The target is head decoration protein from Enterobacterales: MKTSERYPVTQGDVIVNYASSLFDRTEVTAPSLPADVFCGDILDSKTFALFDSSAADAGKPIINLSNMSADGKPKTLVIVDRHVVITDFALRAKDAASKKAALEALTASGDIRLAINADYFKA

The starting design is a 69-residue minibinder: SSLKERIVRIKRKLYEILSAMREIAEEIKEELKKKGLSSEEAEELVEEIEYIMTLIYRLYKRMHKILSQ

Modelled complex:
């Protein structure tokens, strides 16, 4: 699926455990967006472009949950924060390698965990 | 078999499919990394698999909700 034709993603496609977490989401302000962003986009924390692990001076990956148009004005985005279990199949970055690197970085501390193990999907 | 039992069986099959598709997607991602090349076709295939996984996950959640009512 090409970037311009991405299917709509919701926060429920990303965050698995909503129960009682005050910390699963937070807000960041982008001074400007280089392109429209959609829920599920993994962005660079410095540029707010799709995360590119090969970029010189890349920032940290952040998981965006907002749909926001790029119009040159500052934008406040809702992002995944911590103490949260997520799925990864609705997320996107610049490419597959960038997505893999982003998920490794995001999950390194244990503050964000992937629900790829069967425990979260078992009947 | 009852309707509830049928829904339980469908939910279980959806989980099995989701697990299998994750394995396939991981194999493709590893092959792309190993080759050091990003072919447009391989990237599109991974994106299609992940889209289908999202739809299966949505259906799984719907089945789960029905069972909890």
């Amino acid at each position: 699926m090409k970037t311009s034709e991405r299917y709509p993603v919701t926060q429920g496609d990303v965050i698995v455990n909503y129960a009682s977490s005050l910390f699963d989401r937070t807000e960041v302000t982008a001074p400007s967006l280089p392109a429209d962003v959609f829920c599920g986009d993994i962005l660079d924390s410095k540029t707010f472009a799709l995360f590119d692990s090969s970029a010189a001076d890349a920032g940290k990956p952040i998981i965006n949950l907002s749909n926001m148009s790029a119009d040159g004005k500052p934008k406040t985005l809702v992002i995944v924060d911590r103490h949260v279990v997520i799925t990864d199949f609705a997320l996107r970055a610049k490419d597959a390698a960038s997505k893999k690197a982003a998920l490794e970085a995001l999950t390194a501390s244990g503050d964000i965990r992937l629900a790829i193990n069967a425990d979260y999907f078992k009947a | 078999s009852s309707l509830k039992e049928r829904i339980v069986r469908i939910k279980r099959k959806l989980y099995e499919i989701l697990s299998a598709m994750r394995e396939i997607a991981e194999e493709i991602k590893e092959e792309l990394k190993k080759k050091g090349l990003s072919s447009e076709e391989a990237e599109e295939l991974v994106e299609e698999i992940e889209y289908i996984m999202t739809l299966i996950y949505r259906l799984y959640k719907r089945m789960h909700k029905i069972l909890s009512q």

Two binder helices cover a site where the target's aromatic Tyr7, Phe89 and Phe121 lie among its charged Asp13, Asp88 and Lys99. Nothing here rests on measurement; all structures and effects are predicted. Each step makes replacements in the parent sequence, the best design so far, and they carry forward only if the variant ranks higher.

## Step 1: R22Y, E40W

In the R22Y and E40W variant, the predicted interaction with the target weakens. Arg22 in helix 1 forms a salt bridge with target Asp88, while Glu40 in helix 2 has no steady contact. The variant cannot be placed reliably, but losing the arginine's charge is a plausible cost.

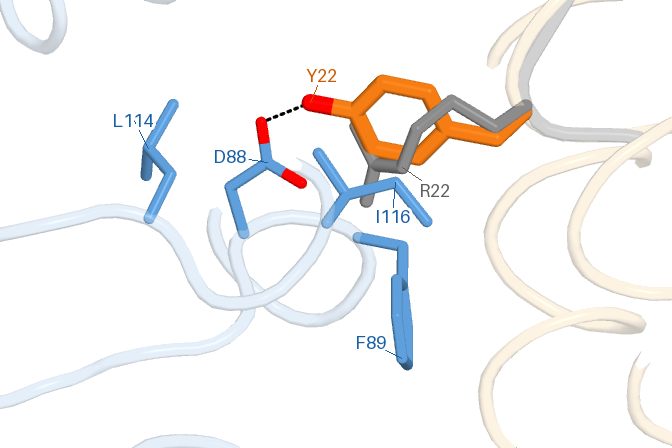
R22Y near target Asp88 and Phe89, with the old side chain gray, the new one orange and target residues blue. The close-ups each come from a single predicted structure, whose polar contacts are dashed; some don't hold up in repeat predictions, and the text doesn't count them.

## Step 2: S19M, K29V

Put simply, S19M and K29V are predicted to make the binder stick more tightly, and both carry forward. In helix 1, Met19 reaches target Ile116 where serine has no lasting partner, and position 29 stays out of contact. The added nonpolar packing may help, though neither replacement is tested alone.

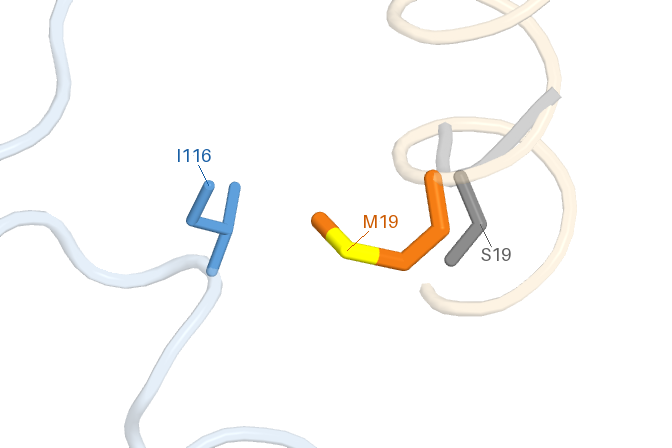
S19M beside target Ile116.

## Step 3: M53L, K61L

With M53L and K61L, the binder likely ranks far below the parent sequence. In helix 2, Met53 rests on target Phe89, and Lys61 bonds to the target's Gly12 backbone and Asp13 carboxylate. Leucine cannot supply those polar bonds, which may be why no dependable binding mode emerges.

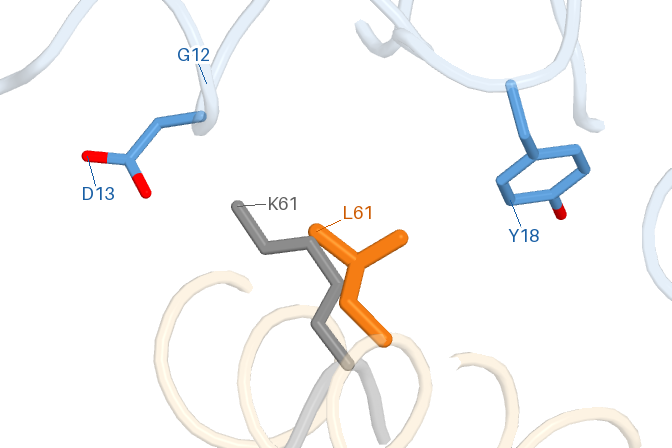
K61L near target Gly12 and Asp13.

## Step 4: K11L, E50T

In the K11L and E50T variant, modelled binding is weaker. Leu11 gives up lysine's hydrogen bond to the target's Ala123 backbone. Thr50 touches target Ala90, replacing glutamate's packing against target Phe89 and salt bridge with Lys99. The binder shifts, and new contacts elsewhere apparently fail to compensate.

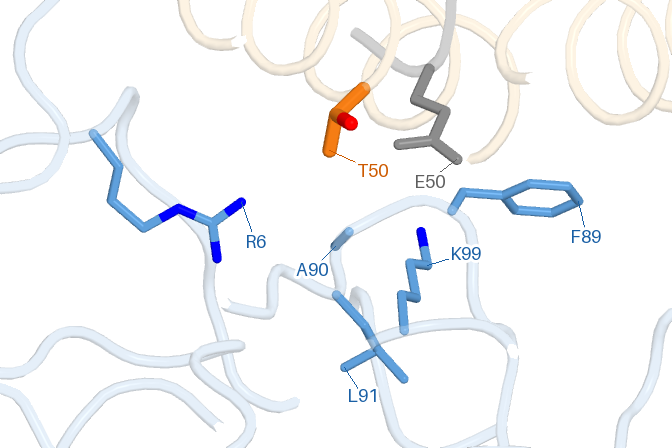
E50T near target Phe89, Ala90 and Lys99.

## Step 5: E43L, K61G

E43L and K61G are expected to make the binder stick far less tightly. Its placement becomes uncertain. Glu43 lies against target Ala96 in the parent sequence, and glycine at 61 both removes the lysine's polar bonds and tends to destabilize helices. Either replacement could contribute.

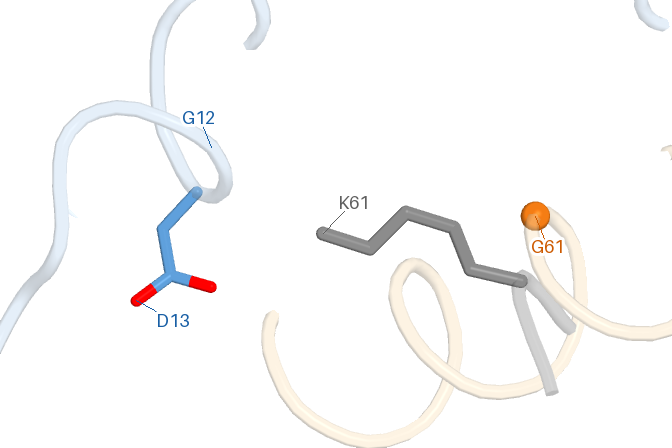
K61G near target Gly12 and Asp13.

## Step 6: K11L, L18M, Y51N, K61L

With K11L, L18M, Y51N and K61L, the binder likely falls far below the parent sequence. Both lysines lose the amines that bond to the target backbone, and position 51 loses the ring that meets target Tyr7; Leu18 has little contact to lose. Without a reliable model of the complex, the causes stay uncertain.

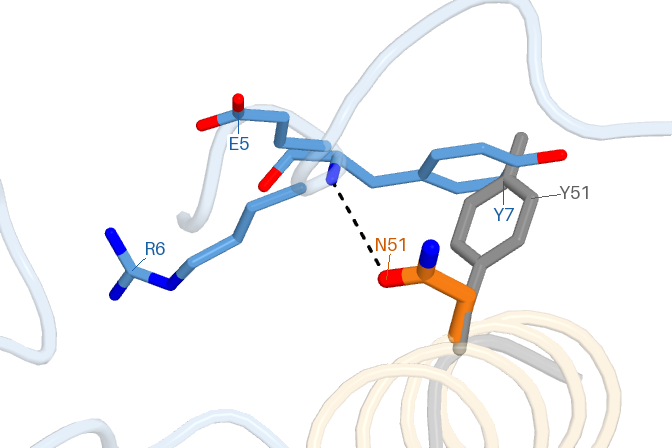
Y51N near target Arg6 and Tyr7.

## Step 7: M19S, T54I

In the M19S and T54I variant, the predicted interaction is about the same, so neither is kept. Ser19 lets go of target Ile116. Ile54 loses threonine's hydrogen bond to target Tyr7 but nestles against the target's Asp13, Phe89 and Ala90. The effects may be small or may cancel.

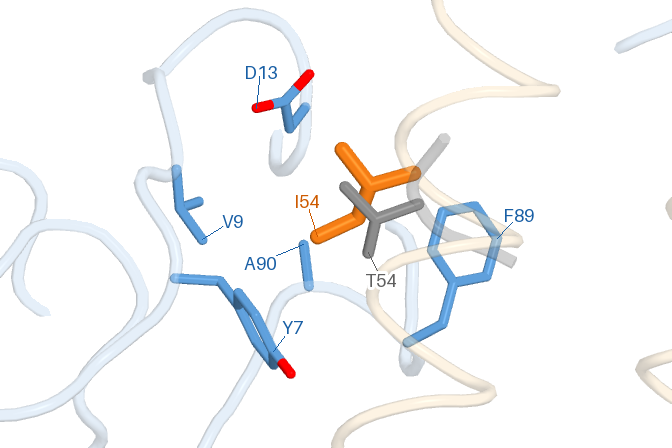
T54I among target Tyr7, Asp13, Phe89 and Ala90.

## Step 8: R22K, E48L, M53A, T54R

Put simply, R22K, E48L, M53A and T54R are predicted to loosen binding greatly. No clear docking results. Arginine may be too long for Thr54's place beside target Phe89, alanine offers that ring less than Met53, and lysine may pair differently with target Asp88. Glu48 has no regular partner.

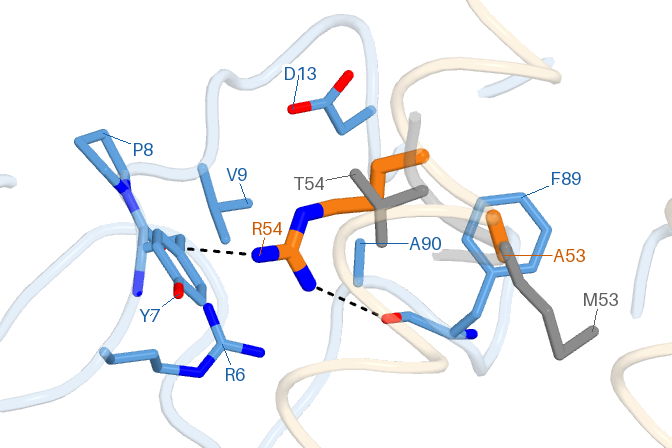
T54R and M53A near target Tyr7, Asp13 and Phe89.

## Step 9: L18W, Y51W

With L18W and Y51W, the binder likely ranks below the parent sequence. Leu18 only grazes target Phe89, whereas Trp18 presses on it and on the target's Asn117, Tyr120 and Phe121. Trp51 extends beyond target Tyr7 to Arg6 and Val9. Contacts with target Ile116 and Ala123 disappear, so the extra bulk may disturb the neighboring fit.

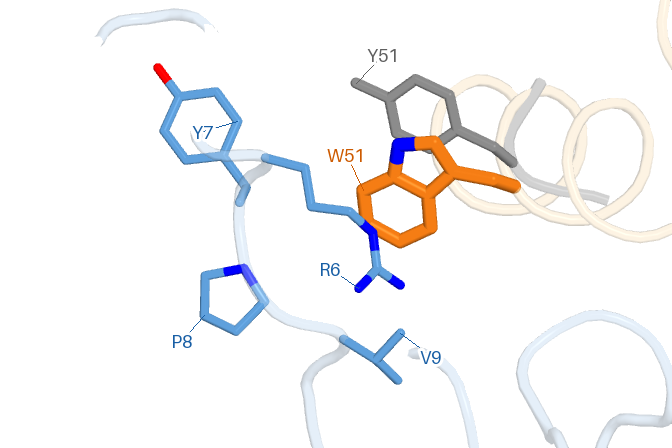
Y51W beside target Arg6, Tyr7 and Val9.

## Step 10: E50V, T54M

In the E50V and T54M variant, the computed interaction weakens. Val50 cannot pair with target Lys99, and Met54 trades the hydrogen bond to target Tyr7 for packing against Val9 and Ala90. Binder Lys61 also loses its bridge to target Asp13. The lost polar bonds may outweigh the new packing.

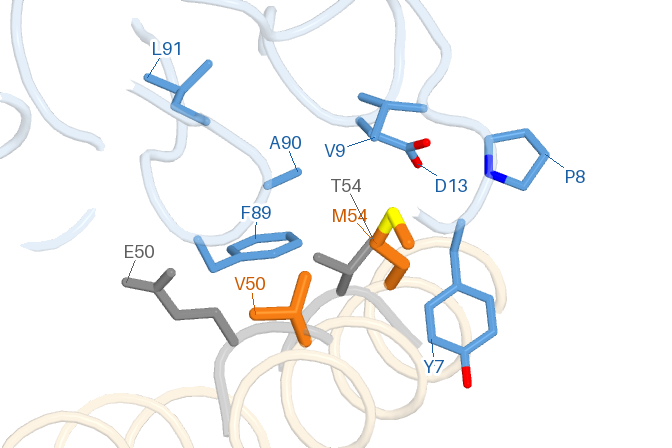
T54M and E50V near target Tyr7, Val9, Phe89 and Ala90.

## Step 11: L18Y, Y51I, T54K, Y60W

L18Y, Y51I, T54K and Y60W are expected to make the binder hold far less tightly. The variant has no trustworthy placement. Possible causes include a charge at snug position 54, loss of Tyr51's ring beside target Tyr7, and larger side chains at 18 and 60 near target Phe89 and Phe121.

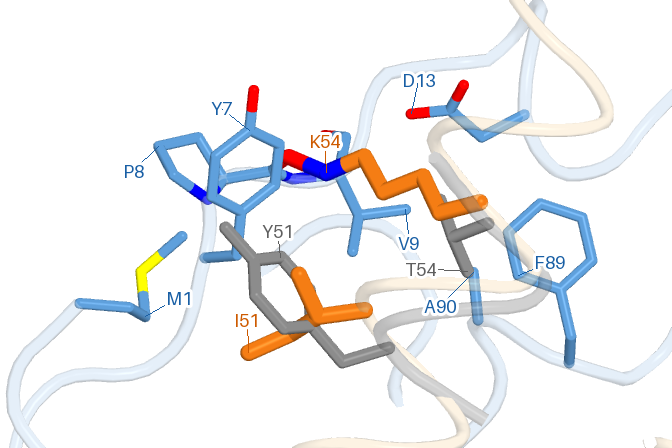
T54K and Y51I near target Tyr7, Asp13 and Phe89.

## Step 12: R58P

With R58P, the binder likely ranks far below the parent sequence. Arg58 hydrogen-bonds to the target's Pro8 backbone and pairs with its Asp13. Proline can do neither and probably distorts helix 2, consistent with the lack of a well-defined complex.

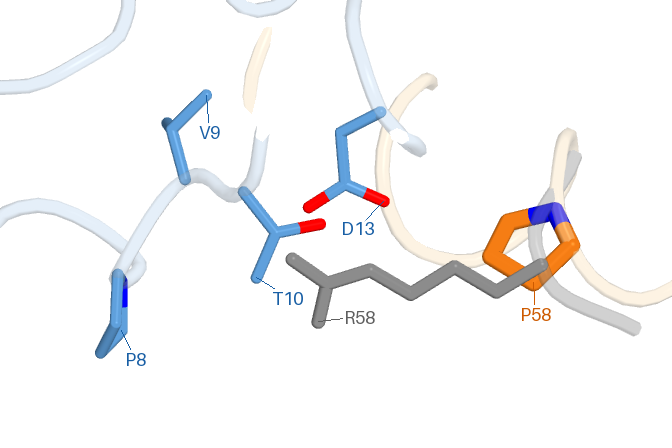
R58P near target Pro8 and Asp13.

## Step 13: Y57A

In the Y57A variant, the predicted interaction strengthens, giving a new parent sequence. Tyr57 in helix 2 contacts target Asp13, Thr87, Phe89 and Phe121; alanine keeps only the phenylalanines. The binder shifts, leaving target Ile116 and Ala123 while its Tyr15 meets target Asn117 and its Glu47 meets target Met1 and Tyr7. The smaller side chain may let the helices seat better.

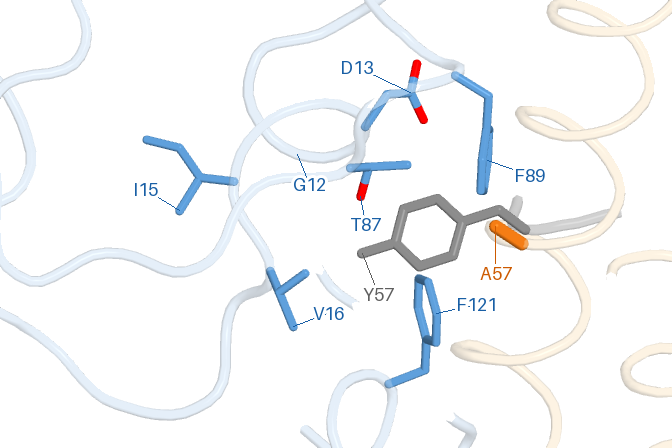
Y57A among target Asp13, Thr87, Phe89 and Phe121.

## Step 14: R22K, Y51F

Put simply, R22K and Y51F are predicted to make the binder stick much less tightly. Lys22 retains the bridge to target Asp88. Phe51 keeps target Tyr7 but loses Pro8 and Val9, and binder Glu47 leaves that tyrosine. These modest changes do not fully explain so large a drop.

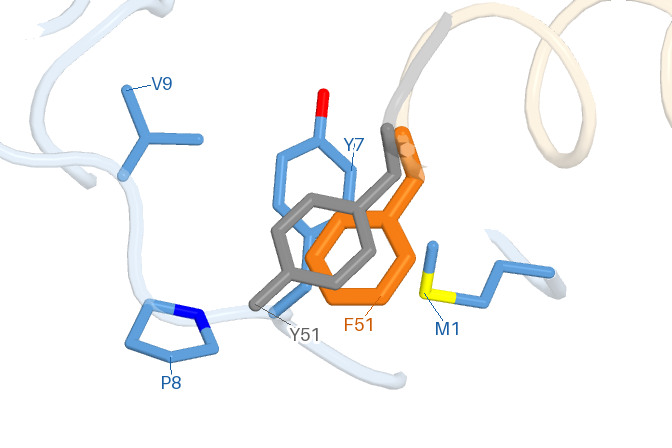
Y51F beside target Tyr7, Pro8 and Val9.

## Step 15: R12K, K33E, T54V, Y60M

With R12K, K33E, T54V and Y60M, the binder likely ranks above the parent sequence, and all are kept. Previously unengaged helix 1 positions join in: Lys12 touches target Ala123, and Glu33 pairs with target Lys100. Val54 adds target Ala90 to threonine's contacts, while Met60 stays on target Phe121. Charge matching and nonpolar packing may both contribute.

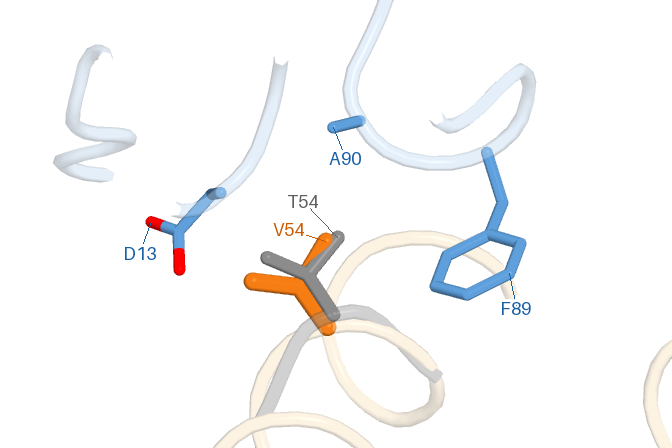
T54V among target Asp13, Phe89 and Ala90.

## Step 16: I7L, M63I

In the I7L and M63I variant, modelled binding strengthens, and both carry forward. Neither position steadily touches the target before or after, and binder Lys11 loses a hydrogen bond to the target's Tyr120 backbone. The contacts do not explain the gain.

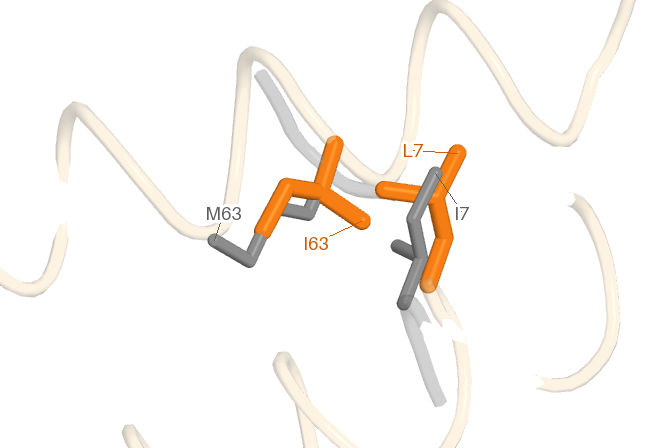
I7L and M63I, with no target residue close enough to draw.

## Step 17: E50Y, H64K

E50Y and H64K are expected to make the binder stick less tightly. Tyr50 lies against target Phe89 and Lys99 but cannot form glutamate's salt bridge, and Lys64 only brushes target Tyr120, where histidine packs. Binder Glu47 also loses its bridge to target Arg92. Poorer charge pairing is one plausible cause.

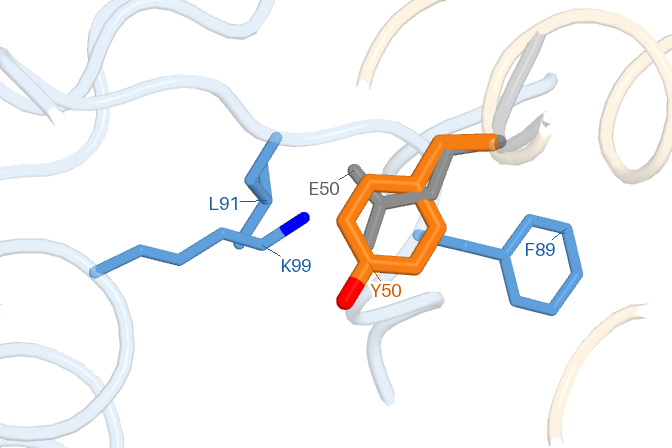
E50Y near target Phe89 and Lys99.

## Step 18: K11F, K12R, E33K, V54I

With K11F, K12R, E33K and V54I, the binder likely ranks alongside the parent sequence, which stays. Phe11 exchanges a backbone hydrogen bond to target Lys122 for packing around Phe121. Arg12 and Lys33 disengage from target Ala123 and Lys100, while Ile54 keeps valine's partners. Gains and losses may balance.

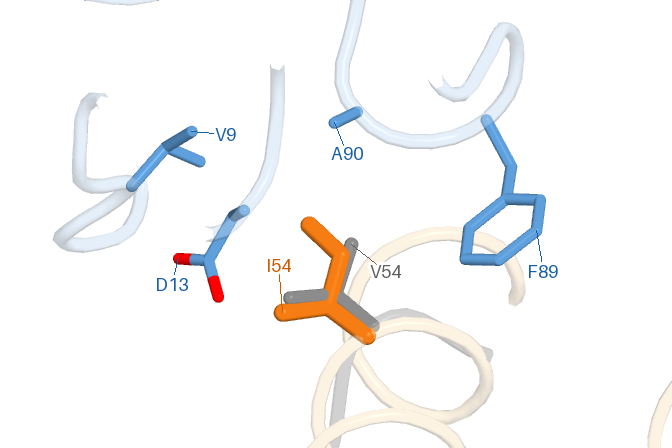
V54I among target Asp13, Phe89 and Ala90.

## What the target wants

The best design comes from step 16, carries I7L, R12K, S19M, K29V, K33E, T54V, Y57A, Y60M and M63I, and is predicted to bind far better than the start: SSLKERLVRIKKKLYEILMAMREIAEEIVEELEKKGLSSEEAEELVEEIEYIMVLIARLMKRIHKILSQ

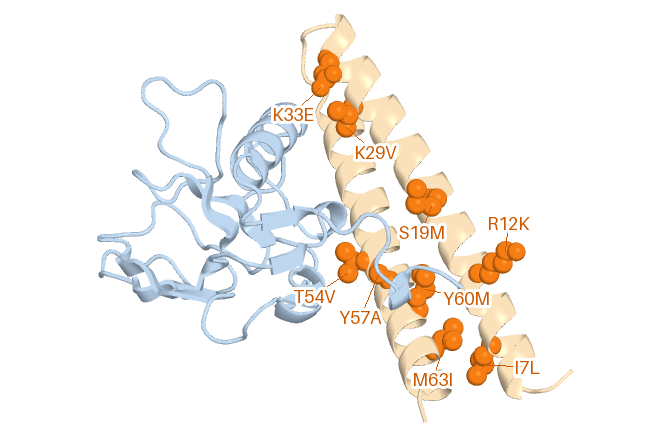
The final complex, with the target pale blue, the binder pale orange and side chains that differ from the start as orange spheres.

The predictions favor covering target Phe89 and Phe121 with largely nonpolar binder side chains: Tyr15, Leu18, Met53, Val54, Ala57 and Met60. Alanine is preferred to tyrosine at 57, and compact, branched threonine, valine or isoleucine is accommodated at 54. Binder Tyr51 covers the target's Tyr7 to Val9 loop.

Around this core, the favored design pairs binder Arg22, Glu50 and Arg58 with target Asp88, Lys99 and Asp13, respectively, while binder Lys61 bonds to the target's Gly12 backbone. Binder positions 11, 12 and 33 appear more tolerant.

The predictions disfavor proline at 58. They also disfavor variants that replace Arg22, Glu50, Tyr51, Met53 or Lys61, or put long or bulky side chains at 18 or 54, although that evidence comes entirely from combined replacements.